The target was the bacillithiol system redox-active protein YtxJ from Bacillota: MARAEVIRVQTPGDVDRLLALSAQQPVFLFKHSTTCPISHQAHREWQAYLADPPPGVAHALVRVREERALSLALARRLGVAHASPQAILFRDGRPLWHASHGAITREALRRAALRHGAGP

The starting design was a minibinder of 70 residues: DNEILDLSDPRDRRVRERFGRRLLRLIRRLARKTGDVPGAYRLHDQIHDFVDTRREQRRALRRVRRLVAQ

This is the structural model for those sequences.
Amino acid sequence: MARAEVIRVQTPGDVDRLLALSAQQPVFLFKHSTTCPISHQAHREWQAYLADPPPGVAHALVRVREERALSLALARRLGVAHASPQAILFRDGRPLWHASHGAITREALRRAALRHGAGP
Amino acid sequence: DNEILDLSDPRDRRVRERFGRRLLRLIRRLARKTGDVPGAYRLHDQIHDFVDTRREQRRALRRVRRLVAQ
């Protein structure tokens, strides 16, 4: 079973490329807090979703502490107030759907991707 | 105490994880006490994501503990 490729956001250039990619297809960003129990649980849900994601959606991950400046830049540019864990689905640099903390479940992620993963 | 924890160091990562567990326990109590679940988790994120040193961690836990008590 093929696993979805996940773009790691680790440089300012990665932020720019991710936003540019969102002009071509929806992008699902997971904001992960690697030392937070809530985020560990949400990350398990994210991984379960990634095992069989709907087609036509790109996926990315940023770590909120290790890549703090990039995580905050994404919050500003997408216009979604910072939270972690947080999942944000966006297109053309604008949010289509987001959820944080316990609202991040495999089913919610899959439903969001199916609802918004169709083309323009 | 004033040093920023290095998450590549396993010992520092464990200290940080323990802080995260203790903070979450207090935040859940705060949410139950106040009935403001979104506000409690906003406070959680502001503390967890931006508190860097052991001294700041201790100060933050005292702050949340006081909010739970009032």
């Amino acid at each position: 079973m093929a696993r979805a490729e996940v773009i790691r956001v680790q440089t300012p250039g990665d932020v720019d490329r991710l936003l540019a990619l969102s002009a071509q297809q929806p992008v699902f960003l997971f904001k992960h807090s690697t030392t937070c129990p809530i985020s560990h649980q949400a990350h398990r849900e994210w991984q379960a979703y990634l095992a069989d994601p709907p087609p036509g959606v790109a996926h990315a991950l940023v770590r909120v502490r290790e890549e703090r400046a990039l995580s905050l830049a994404l919050a500003r540019r997408l216009g979604v107030a910072h939270a972690s864990p947080q999942a944000i689905l966006f297109r053309d640099g604008r949010p289509l759907w987001h959820a944080s903390h316990g609202a991040i479940t495999r089913e919610a992620l899959r439903r969001a991707a199916l609802r918004h993963g169709a083309g323009p | 105490d004033n040093e920023i924890l290095d998450l590549s160091d396993p010992r520092d990562r464990r200290v940080r994880e323990r802080f995260g567990r203790r903070l979450l326990r207090l935040i859940r109590r705060l949410a139950r006490k106040t009935g403001d679940v979104p506000g409690a988790y906003r406070l959680h994120d502001q503390i967890h994501d931006f508190v860097d040193t052991r001294r700041e961690q201790r100060r933050a836990l005292r702050r949340v503990r006081r909010l739970v008590a009032q």

All structures and binding outcomes described here were computed, and none was measured experimentally.

The site on the target comprised loop residues Ser33 to Cys36, Val64 to Glu66, His82 to Ser84 and His101, with Pro37, Ile38, Arg68 and Leu72 in helices. The binder's first helix lay against target Thr35, Pro37, Ile38 and Arg65, while its second helix and the following loop reached across the site from His101 to Arg68. Each candidate was made from the best design so far and compared with it.

The first candidate, D52Q, replaced a binder loop aspartate that formed salt bridges with target Arg65 and Arg68. Scoring suggested much poorer binding to the target. The binder could not be placed with confidence, so no contacts could be assigned to Gln52. Glutamine is polar but neutral, and the loss of a negative charge beside these arginines was a likely cause.

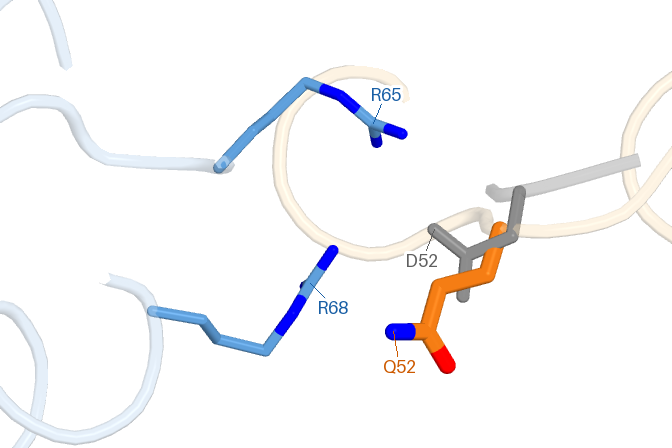
Close-up of D52Q, with the old side chain in gray, the new one in orange, and target Arg65 and Arg68 in blue. Throughout, dashed lines are the polar contacts of just the one model drawn; the text goes by what most predictions agree on, which may be fewer bonds.

The replacement F50Y was made in the binder's second helix, where Phe50 rested against target Arg68, Leu72 and His82. The predicted outcome was a large decline in binding. Tyr50 still touched Arg68 and Leu72 but not His82, and binder Asp45 lost contact with target Ala83. The added hydroxyl may have kept the ring from settling in the same position.

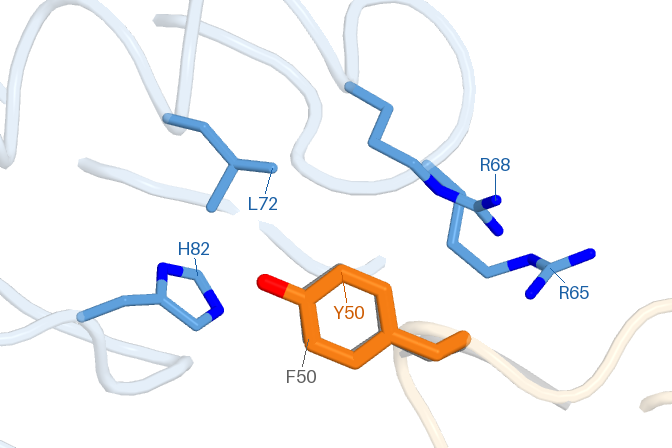
Close-up of F50Y with target Arg65, Arg68, Leu72 and His82.

Candidate D49Y altered the adjacent binder residue, Asp49, which hydrogen-bonded to target His82 and Ser84 and, through its backbone, to Arg65 and Arg68. Its predicted binding placed it far below the best design so far. No reliable bound arrangement emerged. A bulky aromatic ring probably could not substitute for a small carboxylate within this polar network.

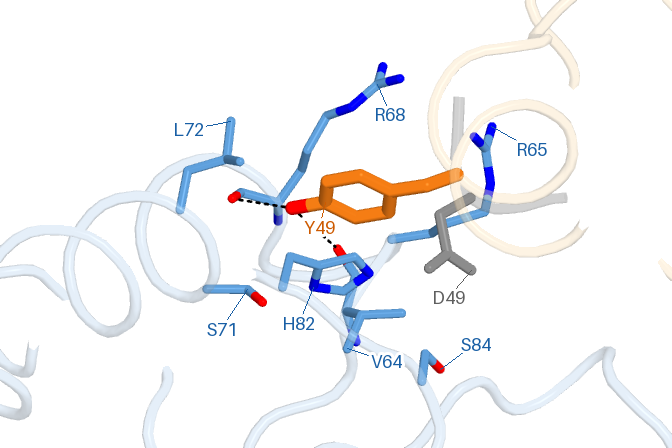
Close-up of D49Y among target residues including Arg65, Arg68, His82 and Ser84.

In V51Y, tyrosine replaced a binder loop valine whose backbone hydrogen-bonded to target Arg65. The model indicated essentially unaltered binding, and the replacement was not kept. Tyr51 only grazed Arg65. Because valine had interacted through its backbone, the side chain at this position may have mattered little.

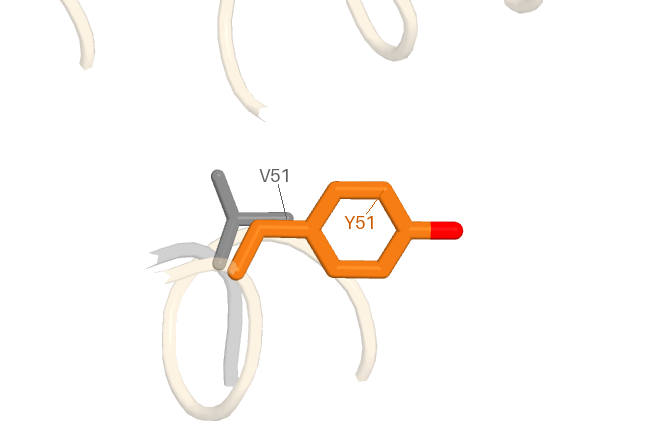
Close-up of V51Y, with no target residue near enough to be drawn.

Candidate S8A changed a serine in the loop before the binder's first helix that had no persistent contact with the target. Predicted binding was improved, and this became the best design so far. Ala8 made no lasting contact either, so the interface did not explain the gain. An effect on the conformation of the loop, which also carried the contacting residue Leu7, was one possibility.

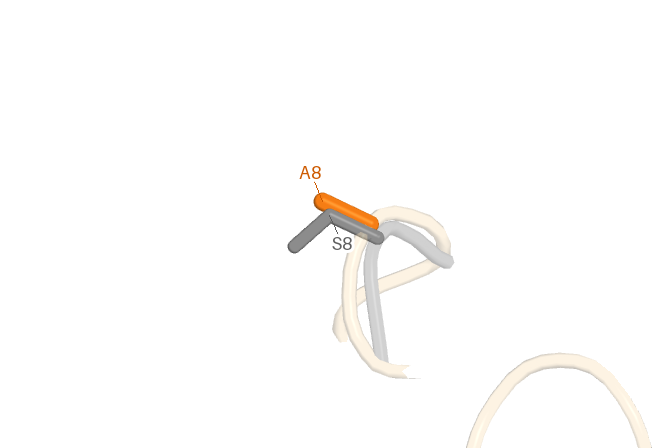
Close-up of S8A, with no target residue within drawing range.

With Ala8 in place, F50L exchanged the binder ring lying against target Arg68, Leu72 and His82 for a branched aliphatic side chain. The mutant's modelled binding was greatly diminished. Leu50 touched only Arg68, and the backbone hydrogen bond from binder His48 to target Arg65 disappeared. Leucine, although hydrophobic, appeared too small to span the surface that phenylalanine had covered.

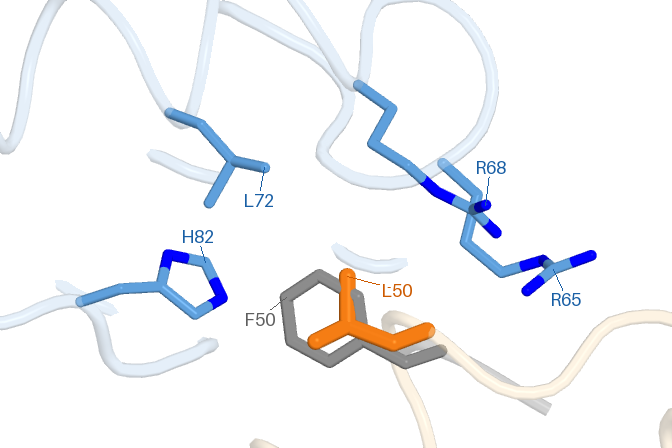
Close-up of F50L with target Arg65, Arg68, Leu72 and His82.

Candidate I4V shortened a loop isoleucine near the binder's N terminus that did not consistently touch the target. Scoring suggested roughly unchanged binding, and Ile4 was retained. Val4 likewise formed no stable contact. Elsewhere, binder His48 came to rest against target Thr35, without evident benefit.

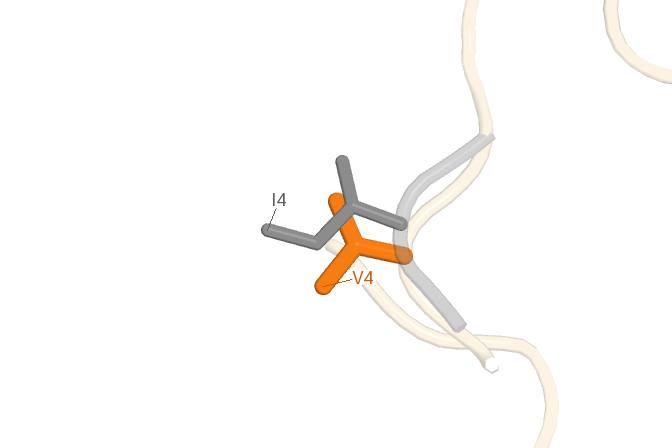
Close-up of I4V, with no target residue close enough to show.

The replacement F50W introduced a larger ring where binder Phe50 met target Arg68, Leu72 and His82. The computed result was a steep decline in binding. Trp50 kept Arg68 and Leu72 but lost His82, while binder His48 gained contact with target Thr35 and lost its backbone hydrogen bond to Arg65. As with tyrosine, aromatic character seemed insufficient without the particular shape of phenylalanine.

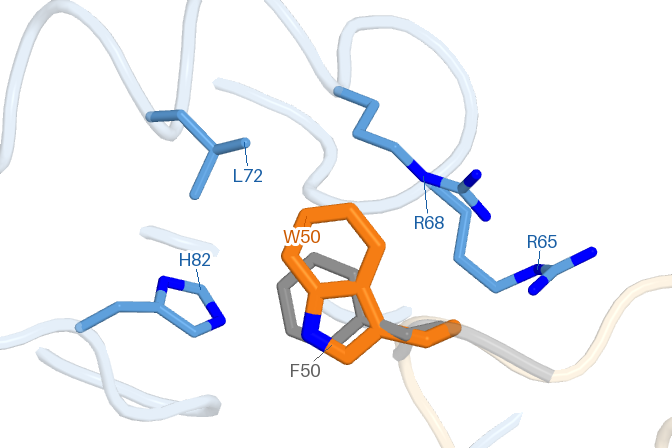
Close-up of F50W with target Arg65, Arg68, Leu72 and His82.

In D52W, tryptophan replaced the binder aspartate paired with target Arg65 and Arg68. The prediction put this candidate far below the best design so far. Its placement on the target was uncertain. Tryptophan can stack against arginine, but it fared poorly just as glutamine had, consistent with a need for the negative charge that both lack.

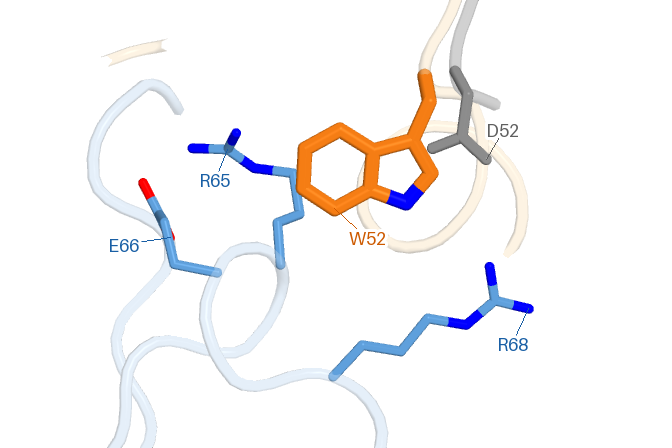
Close-up of D52W with target Arg65, Glu66 and Arg68.

Candidate V37E placed glutamate in the binder's second helix, at a valine with no sustained target contact. The model reported improved binding, and the replacement was carried forward with S8A. Glu37 did not steadily engage the target either, leaving the gain unexplained by contacts. Glutamate generally suits helices better than valine and may have steadied this one, or its charge may have helped offset the binder's many arginines.

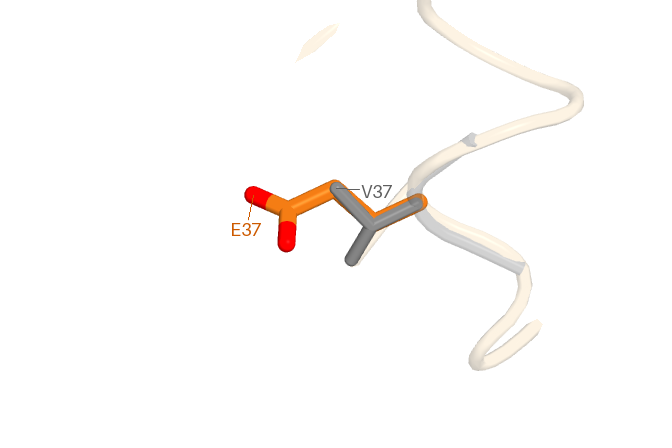
Close-up of V37E, with no target residue near enough to appear.

On the S8A/V37E design, F50M substituted a flexible chain for the binder ring that contacted target Arg68, Leu72 and His82. Binding was predicted to be severely impaired. Met50 retained only Arg68, as leucine had. Flexibility apparently could not make up for the broad, flat face of the ring.

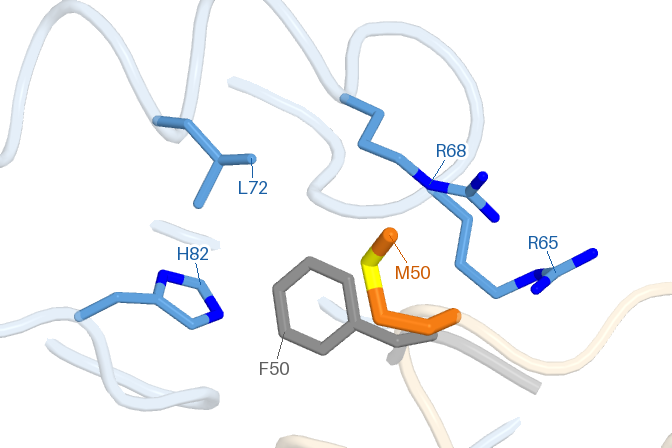
Close-up of F50M with target Arg65, Arg68, Leu72 and His82.

F50L was then applied to the same design, again removing the binder's ring from target Arg68, Leu72 and His82. Expected binding for this mutant was sharply diminished. Leu50 once more reached only Arg68. No other contact was lost this time, which pointed to the missing packing against Leu72 and His82 as the main cost.

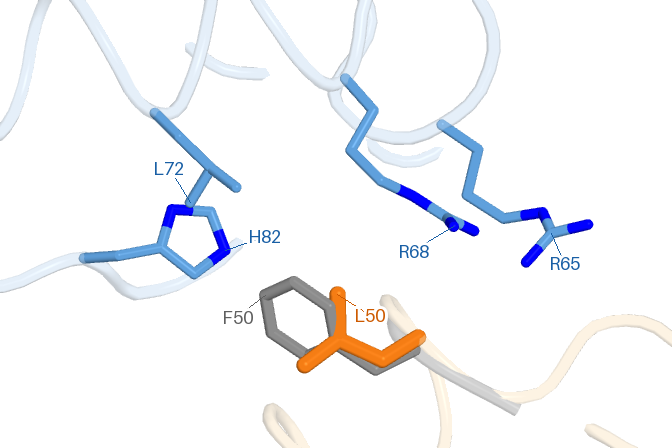
Close-up of F50L beside target Arg65, Arg68, Leu72 and His82.

Candidate R16M altered the binder's first helix, where Arg16 lay against target Thr35 and Arg65, bringing its positive charge close to that of Arg65. Scoring suggested better binding, and the candidate became the best design so far. Met16 preserved the packing against Thr35 and Arg65. Binder Leu7 also reached target Arg65, and binder Tyr41 regained the contact with target His101 seen in the starting design. Methionine probably relieved the repulsion while supplying a long nonpolar surface like the stem of arginine.

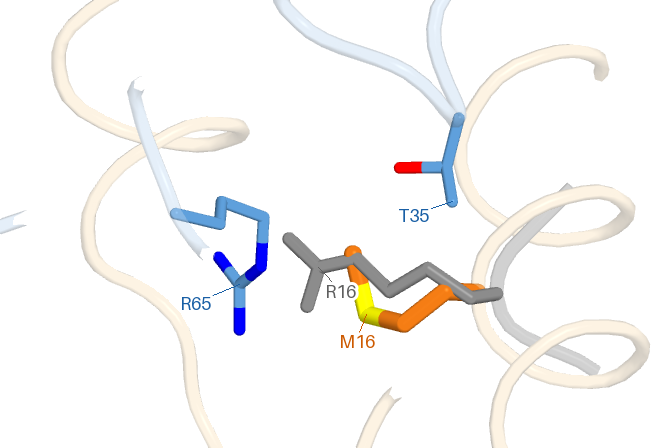
Close-up of R16M with target Thr35 and Arg65.

The replacement F50L was made again with Met16 present, in a binder whose Phe50 still contacted target Arg68, Leu72 and His82. The modelled outcome was a large drop in binding. Leu50 touched Arg68 alone, suggesting that the replacements adopted elsewhere had not relaxed the need for the ring.

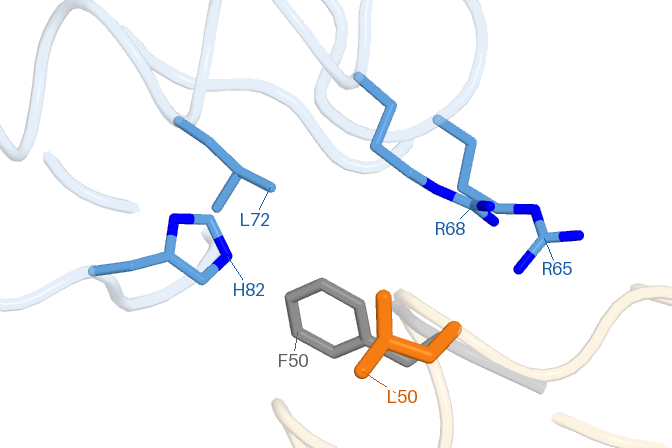
Close-up of F50L, showing target Arg65, Arg68, Leu72 and His82.

In P38E, glutamate replaced a proline in the binder's second helix that had no regular contact with the target. Predicted binding was about level with the best design so far, and Pro38 stayed. Glu38 made no steady contact, although binder Asp49 gained a hydrogen bond to target Ser33. Adding negative charge to this part of the helix therefore did not seem to help at every position.

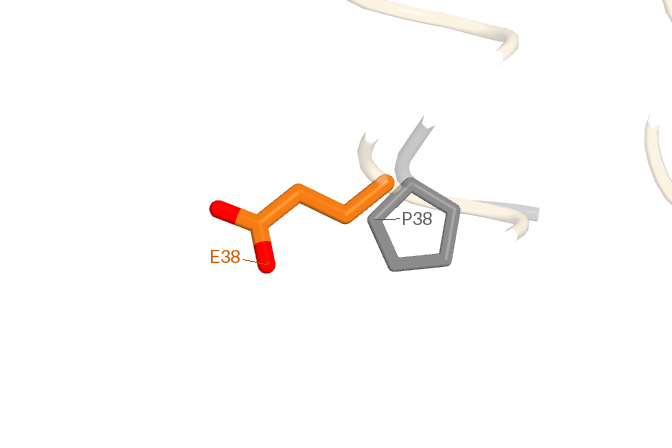
Close-up of P38E, with no target residue close enough to be drawn.

Candidate D45Q changed an aspartate in the binder's second helix that lay against target Ala83 and His101 and hydrogen-bonded to His101 and the backbone of Ser84. The model indicated impaired binding, and the replacement was dropped. Gln45 kept those hydrogen bonds and the Ala83 contact, and added a bond to the backbone of target His82. However, neither it nor binder Tyr41 packed against His101, and binder His48 lost a hydrogen bond to target Thr35. The longer, neutral side chain may have disturbed the surrounding fit by more than its new bond repaid.

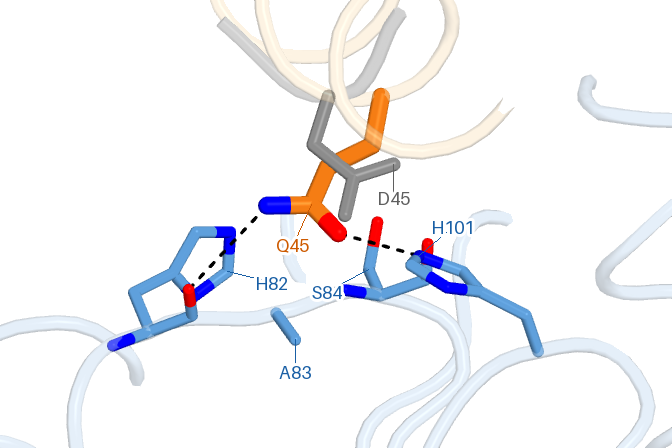
Close-up of D45Q with target His82, Ala83, Ser84 and His101.

The best design overall carried S8A/R16M/V37E: DNEILDLADPRDRRVMERFGRRLLRLIRRLARKTGDEPGAYRLHDQIHDFVDTRREQRRALRRVRRLVAQ

Its interface was modelled with confidence, and its predicted binding was far better than that of the starting design.

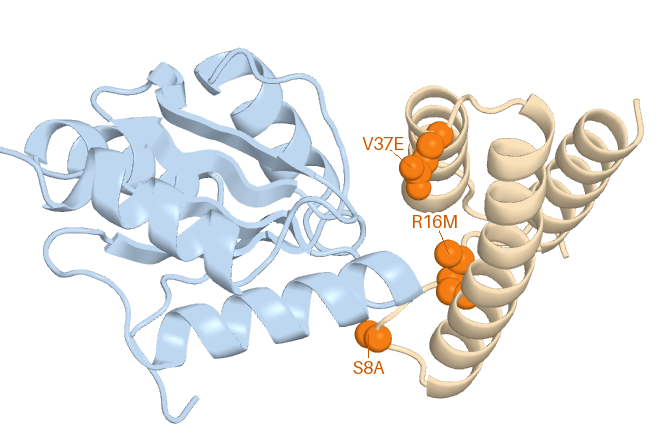
The whole final complex, with the target in pale blue, the binder in pale orange and the side chains that differ from the start as orange spheres.

Taken together, the predictions favored an interface built on the binder's second helix and the loop after it. They preferred aspartate at position 45 against target Ala83, Ser84 and His101, at position 49 against His82 and Ser84, and at position 52 against Arg65 and Arg68. At position 50 they favored phenylalanine, the only residue tried that reached target His82 as well as Arg68 and Leu72. Binder His48 bonded to target Ser33, Thr35 and Arg65, and binder Leu7, Arg13, Glu17, Leu24, Tyr41 and His44 extended the interface around target Thr35 and Ile38, although none of these was varied.

Beyond this core, the predictions favored uncharged methionine over arginine at binder position 16, along with Ala8 and Glu37, whose benefits the contacts did not explain. They were indifferent to the replacements tried at positions 4, 38 and 51. They argued against placing a positive charge beside target Arg65, exchanging the interface aspartates for larger neutral residues, or making Phe50 larger, more polar or aliphatic.